# Reading a nanobody interface on a DUF4258 protein

The surface this nanobody covers is part helix and part sheet, with loops around the rim. It belongs to a DUF4258 domain-containing protein, and it sets leucines and aromatic rings among lysines and acidic side chains. None of these binders has been made or tested, so every structure and binding effect is a prediction.

Target sequence: MNKIRFEVRSTLDVMIRTTEEYWELITELKHPIIKKYENEVKETLQDPDEVRVSKKDSTVFLYYKQYRRLKMRYICVLTKRLNSEGFIISAYLADKIKKGNIIWQKKS

Starting nanobody: QVQLVESGGGLVQPGGSLRLSCAASGRIDDGFEMNWVRQPPGKGLEWVSGIILSSDFPTYADSVEGRFTIIRDNDKKMVYLQMTSLKTEDTAVYYCARTDLKSGRRDYEGQGTQVTVSS

Folding the sequences together gives this model.
Amino acid sequence: MNKIRFEVRSTLDVMIRTTEEYWELITELKHPIIKKYENEVKETLQDPDEVRVSKKDSTVFLYYKQYRRLKMRYICVLTKRLNSEGFIISAYLADKIKKGNIIWQKKS
Amino acid sequence: QVQLVESGGGLVQPGGSLRLSCAASGRIDDGFEMNWVRQPPGKGLEWVSGIILSSDFPTYADSVEGRFTIIRDNDKKMVYLQMTSLKTEDTAVYYCARTDLKSGRRDYEGQGTQVTVSS
């Protein structure tokens, strides 16, 4: 049984989760720097600046939030919707927002 | 159960290019990310790149971004790694792996393919 690391309701009203094993893959292998930003990953899902959807796969979403304390870099959380649930594919720091169609933006 | 077969490795000079192939026999569709990982001599596994079904958003380790390109051909159940600007640090056995998006479980099935970058 895969133990849930965390589960949050995203700004798109989708429950998004990751397991201990998948979170370990991200933080120990893919993007070690993300290990210290678990709370910011959750925040990015819950209160992003912008959400984009893949042009080729309407079940793939990118959540972006810019952080002043990260030298104005973004945390990007890449997710896959399977049935009615979301799963984290990756999380990383980015200098700019990449491709995809904007489907949600925070108003300011 | 999935079997993954890597090929295309070889000896290449620094600055050179090489294209690795991965043939999959099992399910590699919607619920799975396909990855390249590598094992340098005497060291542990190192993630290189990943790609999901859509291929819109490939991901790369910082050390290879800009030099390597992951390509996924879902019809042929093939994954490729196009490597350019190769460095001696890229010397490793390269493995193709499947990662279950729900659980994070990774499966490795083959012997890998050796890439050696040296003058």
């Amino acid at each position: 049984m895969n133990k849930i690391r965390f589960e949050v309701r995203s700004t798109l009203d989708v429950m998004i989760r990751t397991t201990e094993e998948y979170w370990e893959l991200i933080t120990e292998l893919k993007h070690p720097i993300i290990k210290k930003y678990e709370n910011e990953v959750k925040e990015t899902l819950q209160d992003p600046d912008e959400v984009r959807v893949s042009k080729k796969d309407s079940t793939v979403f990118l959540y972006y939030k810019q952080y002043r304390r990260l030298k104005m870099r973004y945390i990007c959380v890449l997710t896959k919707r399977l049935n009615s649930e979301g799963f984290i594919i990756s999380a990383y720091l980015a200098d700019k927002i990449k491709k995809g169609n904007i489907i949600w933006q925070k108003k300011s | 159960q999935v079997q993954l077969v890597e090929s295309g490795g070889g000896l290449v000079q620094p600055g050179g290019s090489l294209r690795l192939s991965c043939a999959a026999s099992g399910r590699i569709d919607d619920g799975f990310e396909m990855n390249w990982v590598r094992q340098p001599p005497g060291k542990g596994l190192e993630w290189v790149s990943g790609i999901i079904l859509s291929s819109d958003f490939p991901t790369y380790a910082d050390s290879v971004e800009g030099r390597f390109t992951i390509i996924r051909d879902n019809d042929k159940k093939m994954v490729y790694l196009q490597m350019t600007s190769l460095k001696t640090e890229d010397t490793a056995v390269y493995y193709c792996a499947r990662t279950d998006l729900k659980s994070g479980r990774r499966d490795y099935e083959g012997q890998g393919t050796q890439v050696t970058v040296s003058s």

Residues are numbered sequentially along each chain, without an antibody scheme, and belong to the binder unless labelled as the target's. Each variant is built on and compared with the working design, the best so far.

## The base of CDR3

Modelled with the target, T99A+Y108S appears to be a stronger binder, and it becomes the working design. At the base of CDR3, the third binding loop, alanine rests against target Y22 as threonine does, while neither residue at 108 makes lasting contact. The contacts don't explain the gain, and neither mutation can be credited alone.

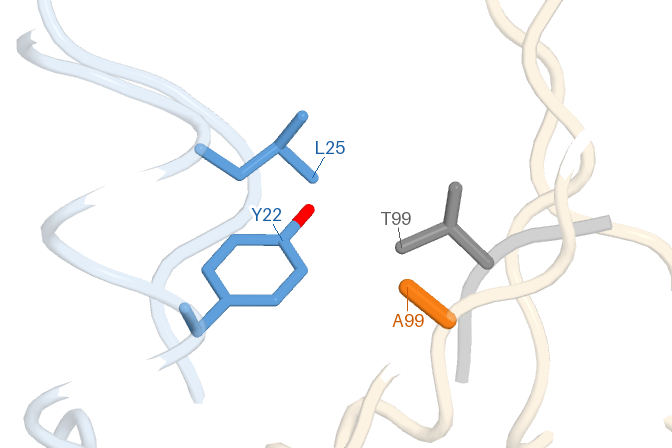
T99A beside target Y22 and L25, with the old side chain gray, the new one orange and target residues blue. These views use one predicted model apiece and draw its polar contacts as dashes; only those that persist from model to model count as bonds in the text.

## CDR3 between strand and helix

With K102F, the binder is predicted to grip less well. Lysine lies against F87 on a target strand, and phenylalanine keeps that contact while adding target L82. The lost charge may matter more than the added packing, since acidic target E85 is nearby.

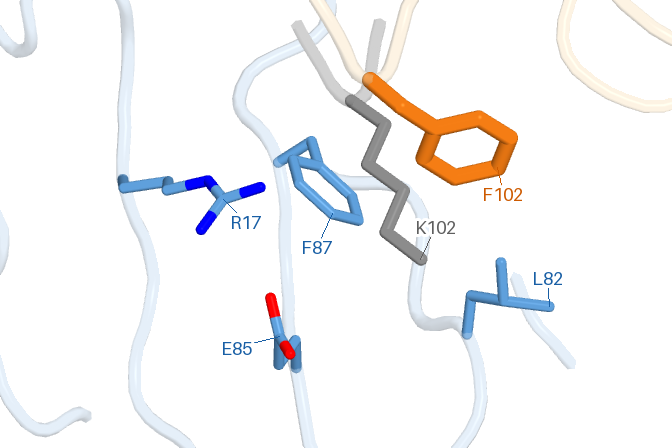
K102F among target R17, L82, E85 and F87.

K102L+R106H shows sharply reduced binding in the model. Leucine trades target F87 for L82. On the helix, R106 packs against target E21 and L25 and has a backbone hydrogen bond to the glutamate, which histidine merely grazes. Disturbing both sites together may explain the size of the drop.

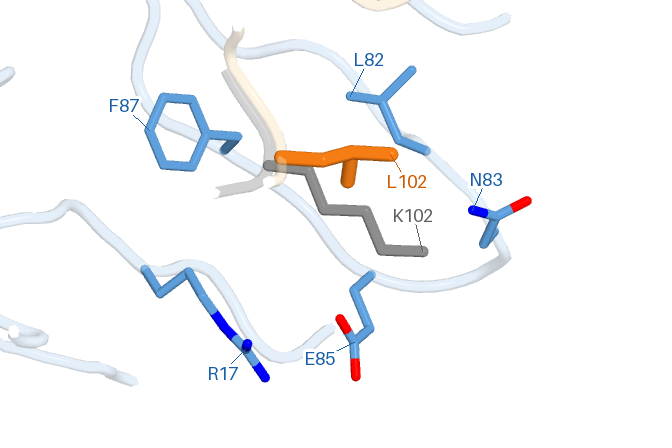
K102L near target L82, E85 and F87.

With R106L, binding is expected to stay level with the working design. Leucine only brushes target E21, L25 and L29, while S103 gains a backbone hydrogen bond to target T19. Arginine's contacts thus seem replaceable, though the working design keeps it.

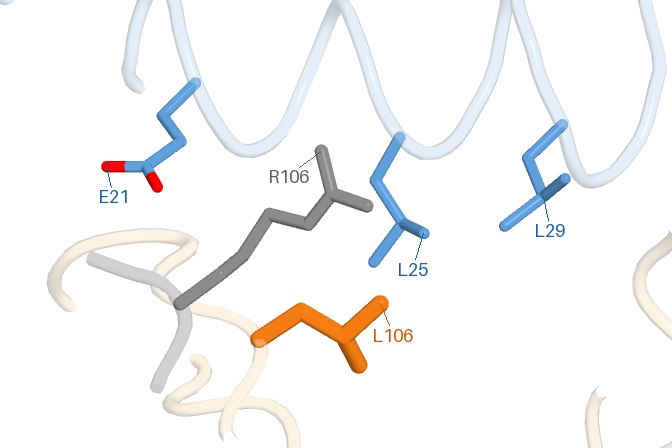
R106L beside target E21, L25 and L29.

The modelled K102R+G104K variant looks like a much weaker binder. Arginine preserves the charge at 102 and packs against target L82 and F87. Lysine, like glycine, only skims target N2, E21 and Y22, but R106 comes off target L25, suggesting a shifted loop.

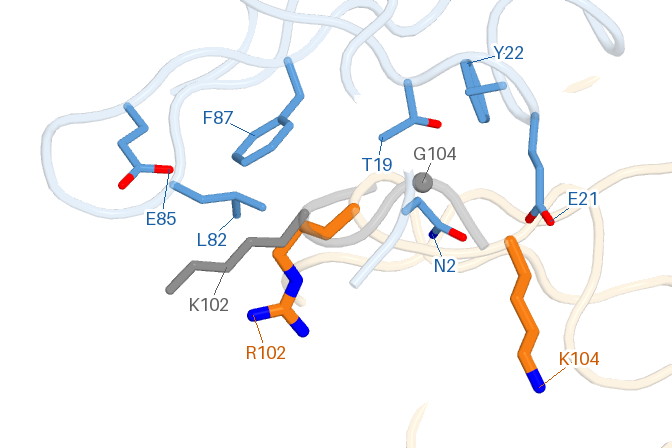
K102R+G104K with target N2, E21, Y22, L82 and F87.

With I52T+G104N, the predicted grip weakens. In CDR2, I52 lies against target K80 and I89, and the smaller, more polar threonine retains only the latter. Asparagine at 104 adds no firm contact to offset that thinner packing.

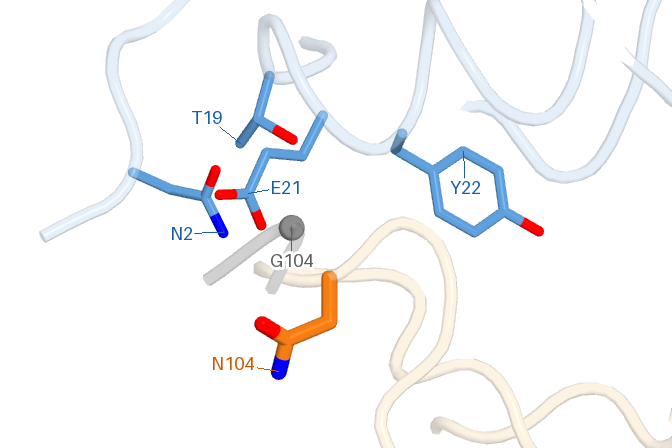
G104N near target N2, T19, E21 and Y22.

## CDR2 and the target's sheet

F57E+R106Y shows reduced binding in the prediction. Glutamate hydrogen-bonds to target S54 but gives up the ring's packing against target V60 and L78, a greasy patch probably ill suited to a charge. Tyrosine at 106 keeps target L25 but loses the hydrogen bond to target E21.

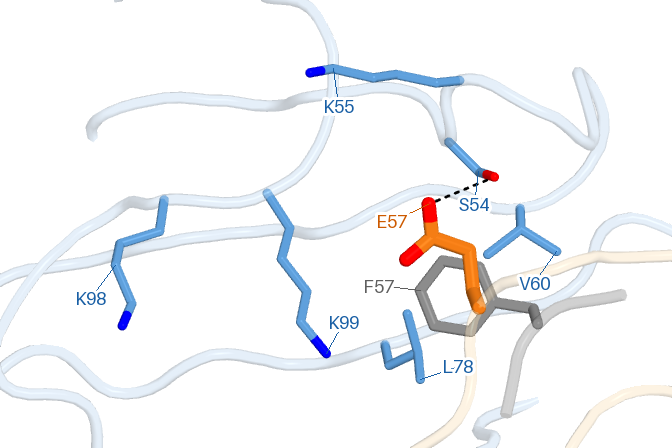
F57E beside target S54, V60 and L78.

For S55R+R105G, binding is expected to decrease. S55 lightly touches target D57, whereas arginine finds no stable partner, and position 105 grazes target N2 and E21 either way. These faint contacts leave the loss unexplained.

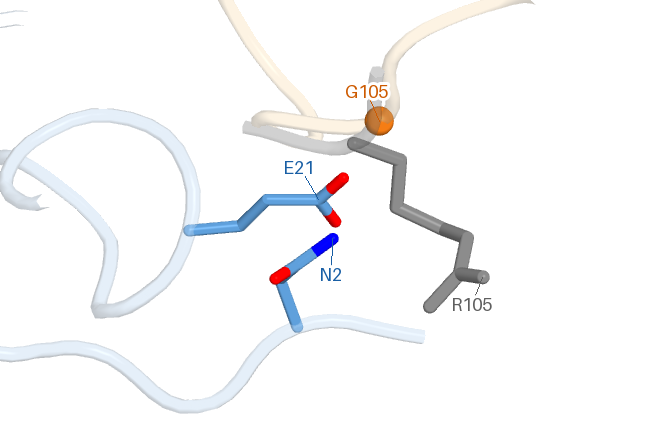
R105G near target N2 and E21.

Modelled in the complex, T59D seems no different as a binder and is not kept. Threonine just reaches target L78, while aspartate hydrogen-bonds to target H31 and S90. The cost of stripping water from a carboxylate may cancel the benefit of those bonds.

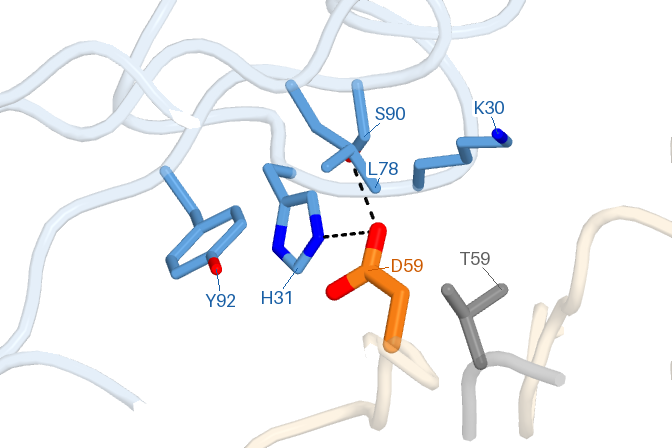
T59D among target H31, L78 and S90.

## Around target Y22 and F87

With G104Y, the binder is predicted to grip far less well. Glycine sits lightly against target N2, T19, E21 and Y22. Tyrosine packs against target Y22 and L25, but A99 and R106 lose their respective contacts with those residues. The rigid ring may displace its neighbours, or the loop may miss glycine's backbone freedom.

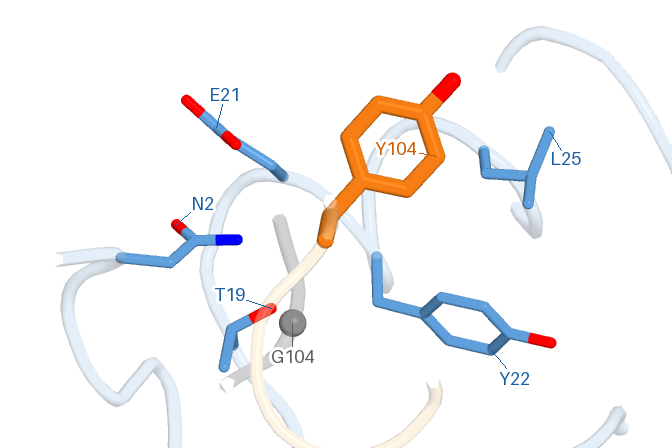
G104Y with target N2, T19, E21, Y22 and L25.

L101Y+G104K shows weaker computed binding. L101 nestles among target Y22, K80 and I89, and tyrosine keeps these while adding target F87. Lysine at 104 again makes only glancing contact. The extra packing brings no net benefit, though either mutation could be responsible for the loss.

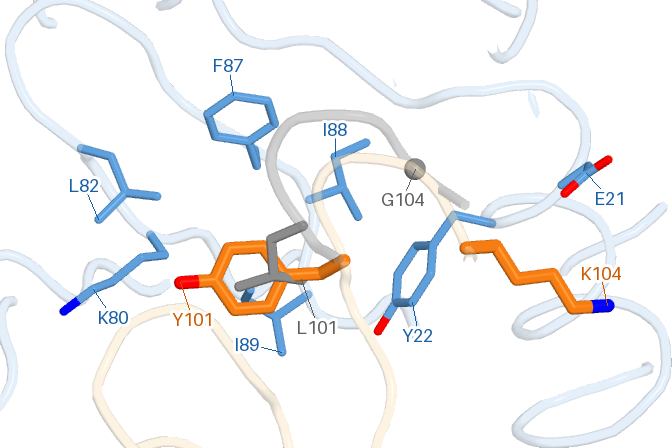
L101Y+G104K among target E21, Y22, K80, F87 and I89.

Binding is expected to fall with D30M+K102W. In CDR1, methionine loses aspartate's light touch on target K80 and L82. Tryptophan spreads across target E85 and F87, while L101 slips off target K80. That slip and the missing charge at 102 are both plausible costs.

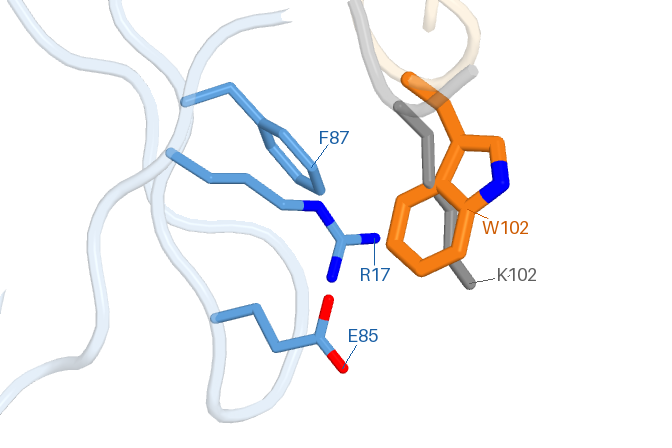
K102W beside target R17, E85 and F87.

The modelled T59I+G104Q variant seems about as strong as the working design, which stays unchanged. Isoleucine packs against target Y92. Q104 makes hydrogen bonds involving target N2, T18, T19 and the backbone of target I88, and lies against target Y22 and F87. These interactions may repay the cost of replacing glycine, unless I59 is compensating.

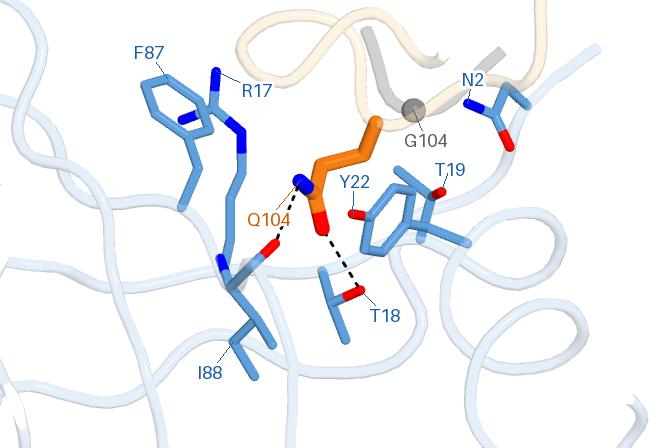
G104Q with target N2, T18, T19, Y22, F87 and I88.

## The flanks: target S54 to D57, and the helix

With F57H, the predicted grip improves, and the mutation joins the working design. Histidine preserves phenylalanine's packing against target S54, V60 and L78 and adds a hydrogen bond to the serine. L101 also gains contact with target F87. A polar ring seems to suit this boundary between polar and greasy surface, where glutamate supplies the bond without the hydrophobic packing.

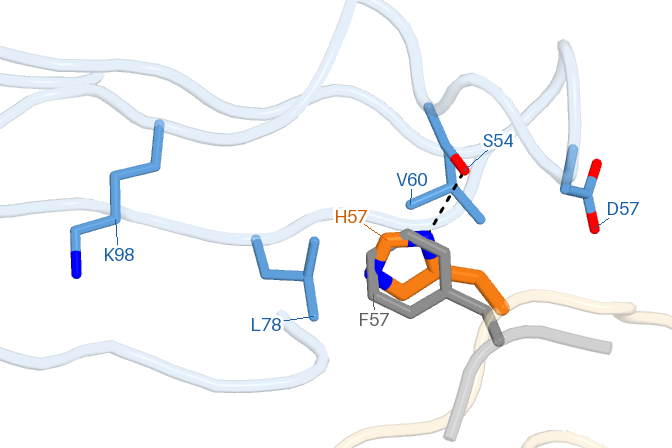
F57H beside target S54, V60 and L78.

S103T+R106Y shows greatly reduced binding in the model. Threonine retains a backbone hydrogen bond to target N2, while tyrosine keeps target L25 but lets go of target E21. Across the interface, S55 loses its hydrogen bond to target D57 and H57 leaves target V60, so the whole binder may sit differently.

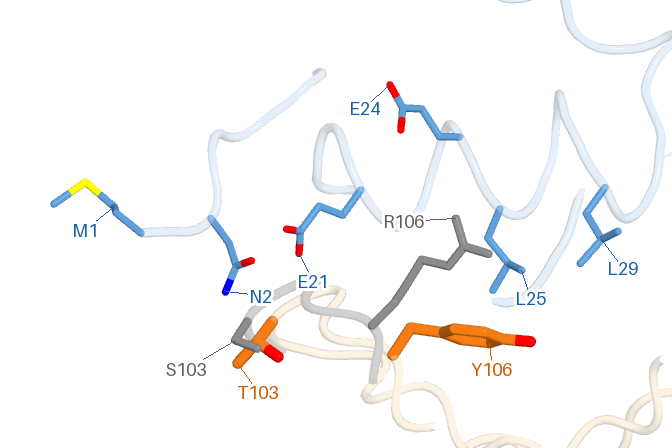
S103T+R106Y near target N2, E21 and L25.

With D56G, binding is expected to increase, and this mutation is carried forward too. Aspartate packs against target K56 and has a backbone hydrogen bond to target D57. Glycine only brushes the lysine, but neighbouring S55 now packs against target D57. Removing a negative charge near that acidic residue may help, as may a more flexible turn.

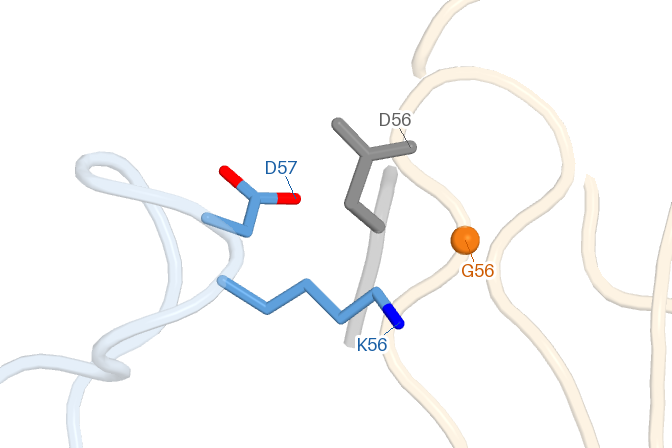
D56G beside target K56 and D57.

Modelled with the target, S55A+R106V appears to be a weaker binder. Alanine still touches target D57 but lacks serine's hydrogen bond to it. Valine keeps the backbone hydrogen bond to target E21, yet loses arginine's salt bridge there and its packing against target L25. Since leucine is tolerated at 106 in an earlier background, the missing serine hydroxyl may contribute, although no variant isolates it.

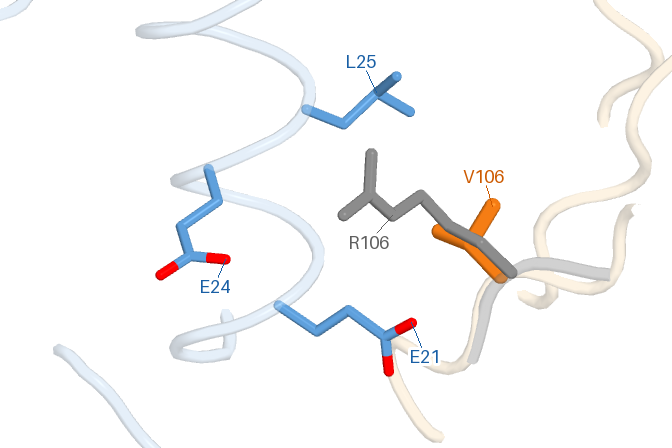
R106V near target E21, E24 and L25.

## The whole interface

The best design of the series carries D56G+F57H+T99A+Y108S. It is predicted to bind far better than the start, and its interface is modelled with confidence.

Its sequence: QVQLVESGGGLVQPGGSLRLSCAASGRIDDGFEMNWVRQPPGKGLEWVSGIILSSGHPTYADSVEGRFTIIRDNDKKMVYLQMTSLKTEDTAVYYCARADLKSGRRDSEGQGTQVTVSS

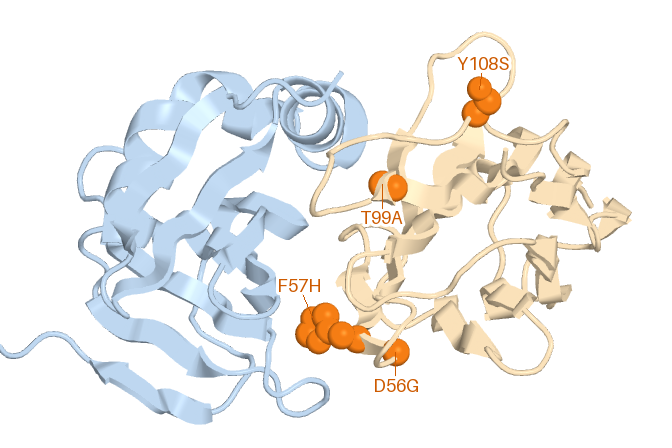
The final complex, with the target pale blue, the binder pale orange and side chains that differ from the start as orange spheres.

The predictions favor a hydrophobic core with well-matched polar edges. L101 lies among target Y22, K80 and I89, I52 also meets target I89, and V37 and W47 cover target L29. E33 and E65 form salt bridges with target K30 and K99, respectively. These roles rest on the modelled structure, as none of these positions is mutated alone.

In CDR2, the models prefer glycine at 56 and, at 57, a ring that can both pack and hydrogen-bond. Serine at 55 probably helps by pairing with target D57. In CDR3, they favor A99 and S108 as a pair, lysine at 102 and glycine at 104, where glutamine is tolerated alongside T59I. Either arginine or leucine serves at 106.

The clearest things to avoid are phenylalanine at 102 and tyrosine at 104. Each adds local packing yet lowers predicted binding, so on this surface a new contact has to be weighed against the charge, flexibility and neighbouring contacts it may cost.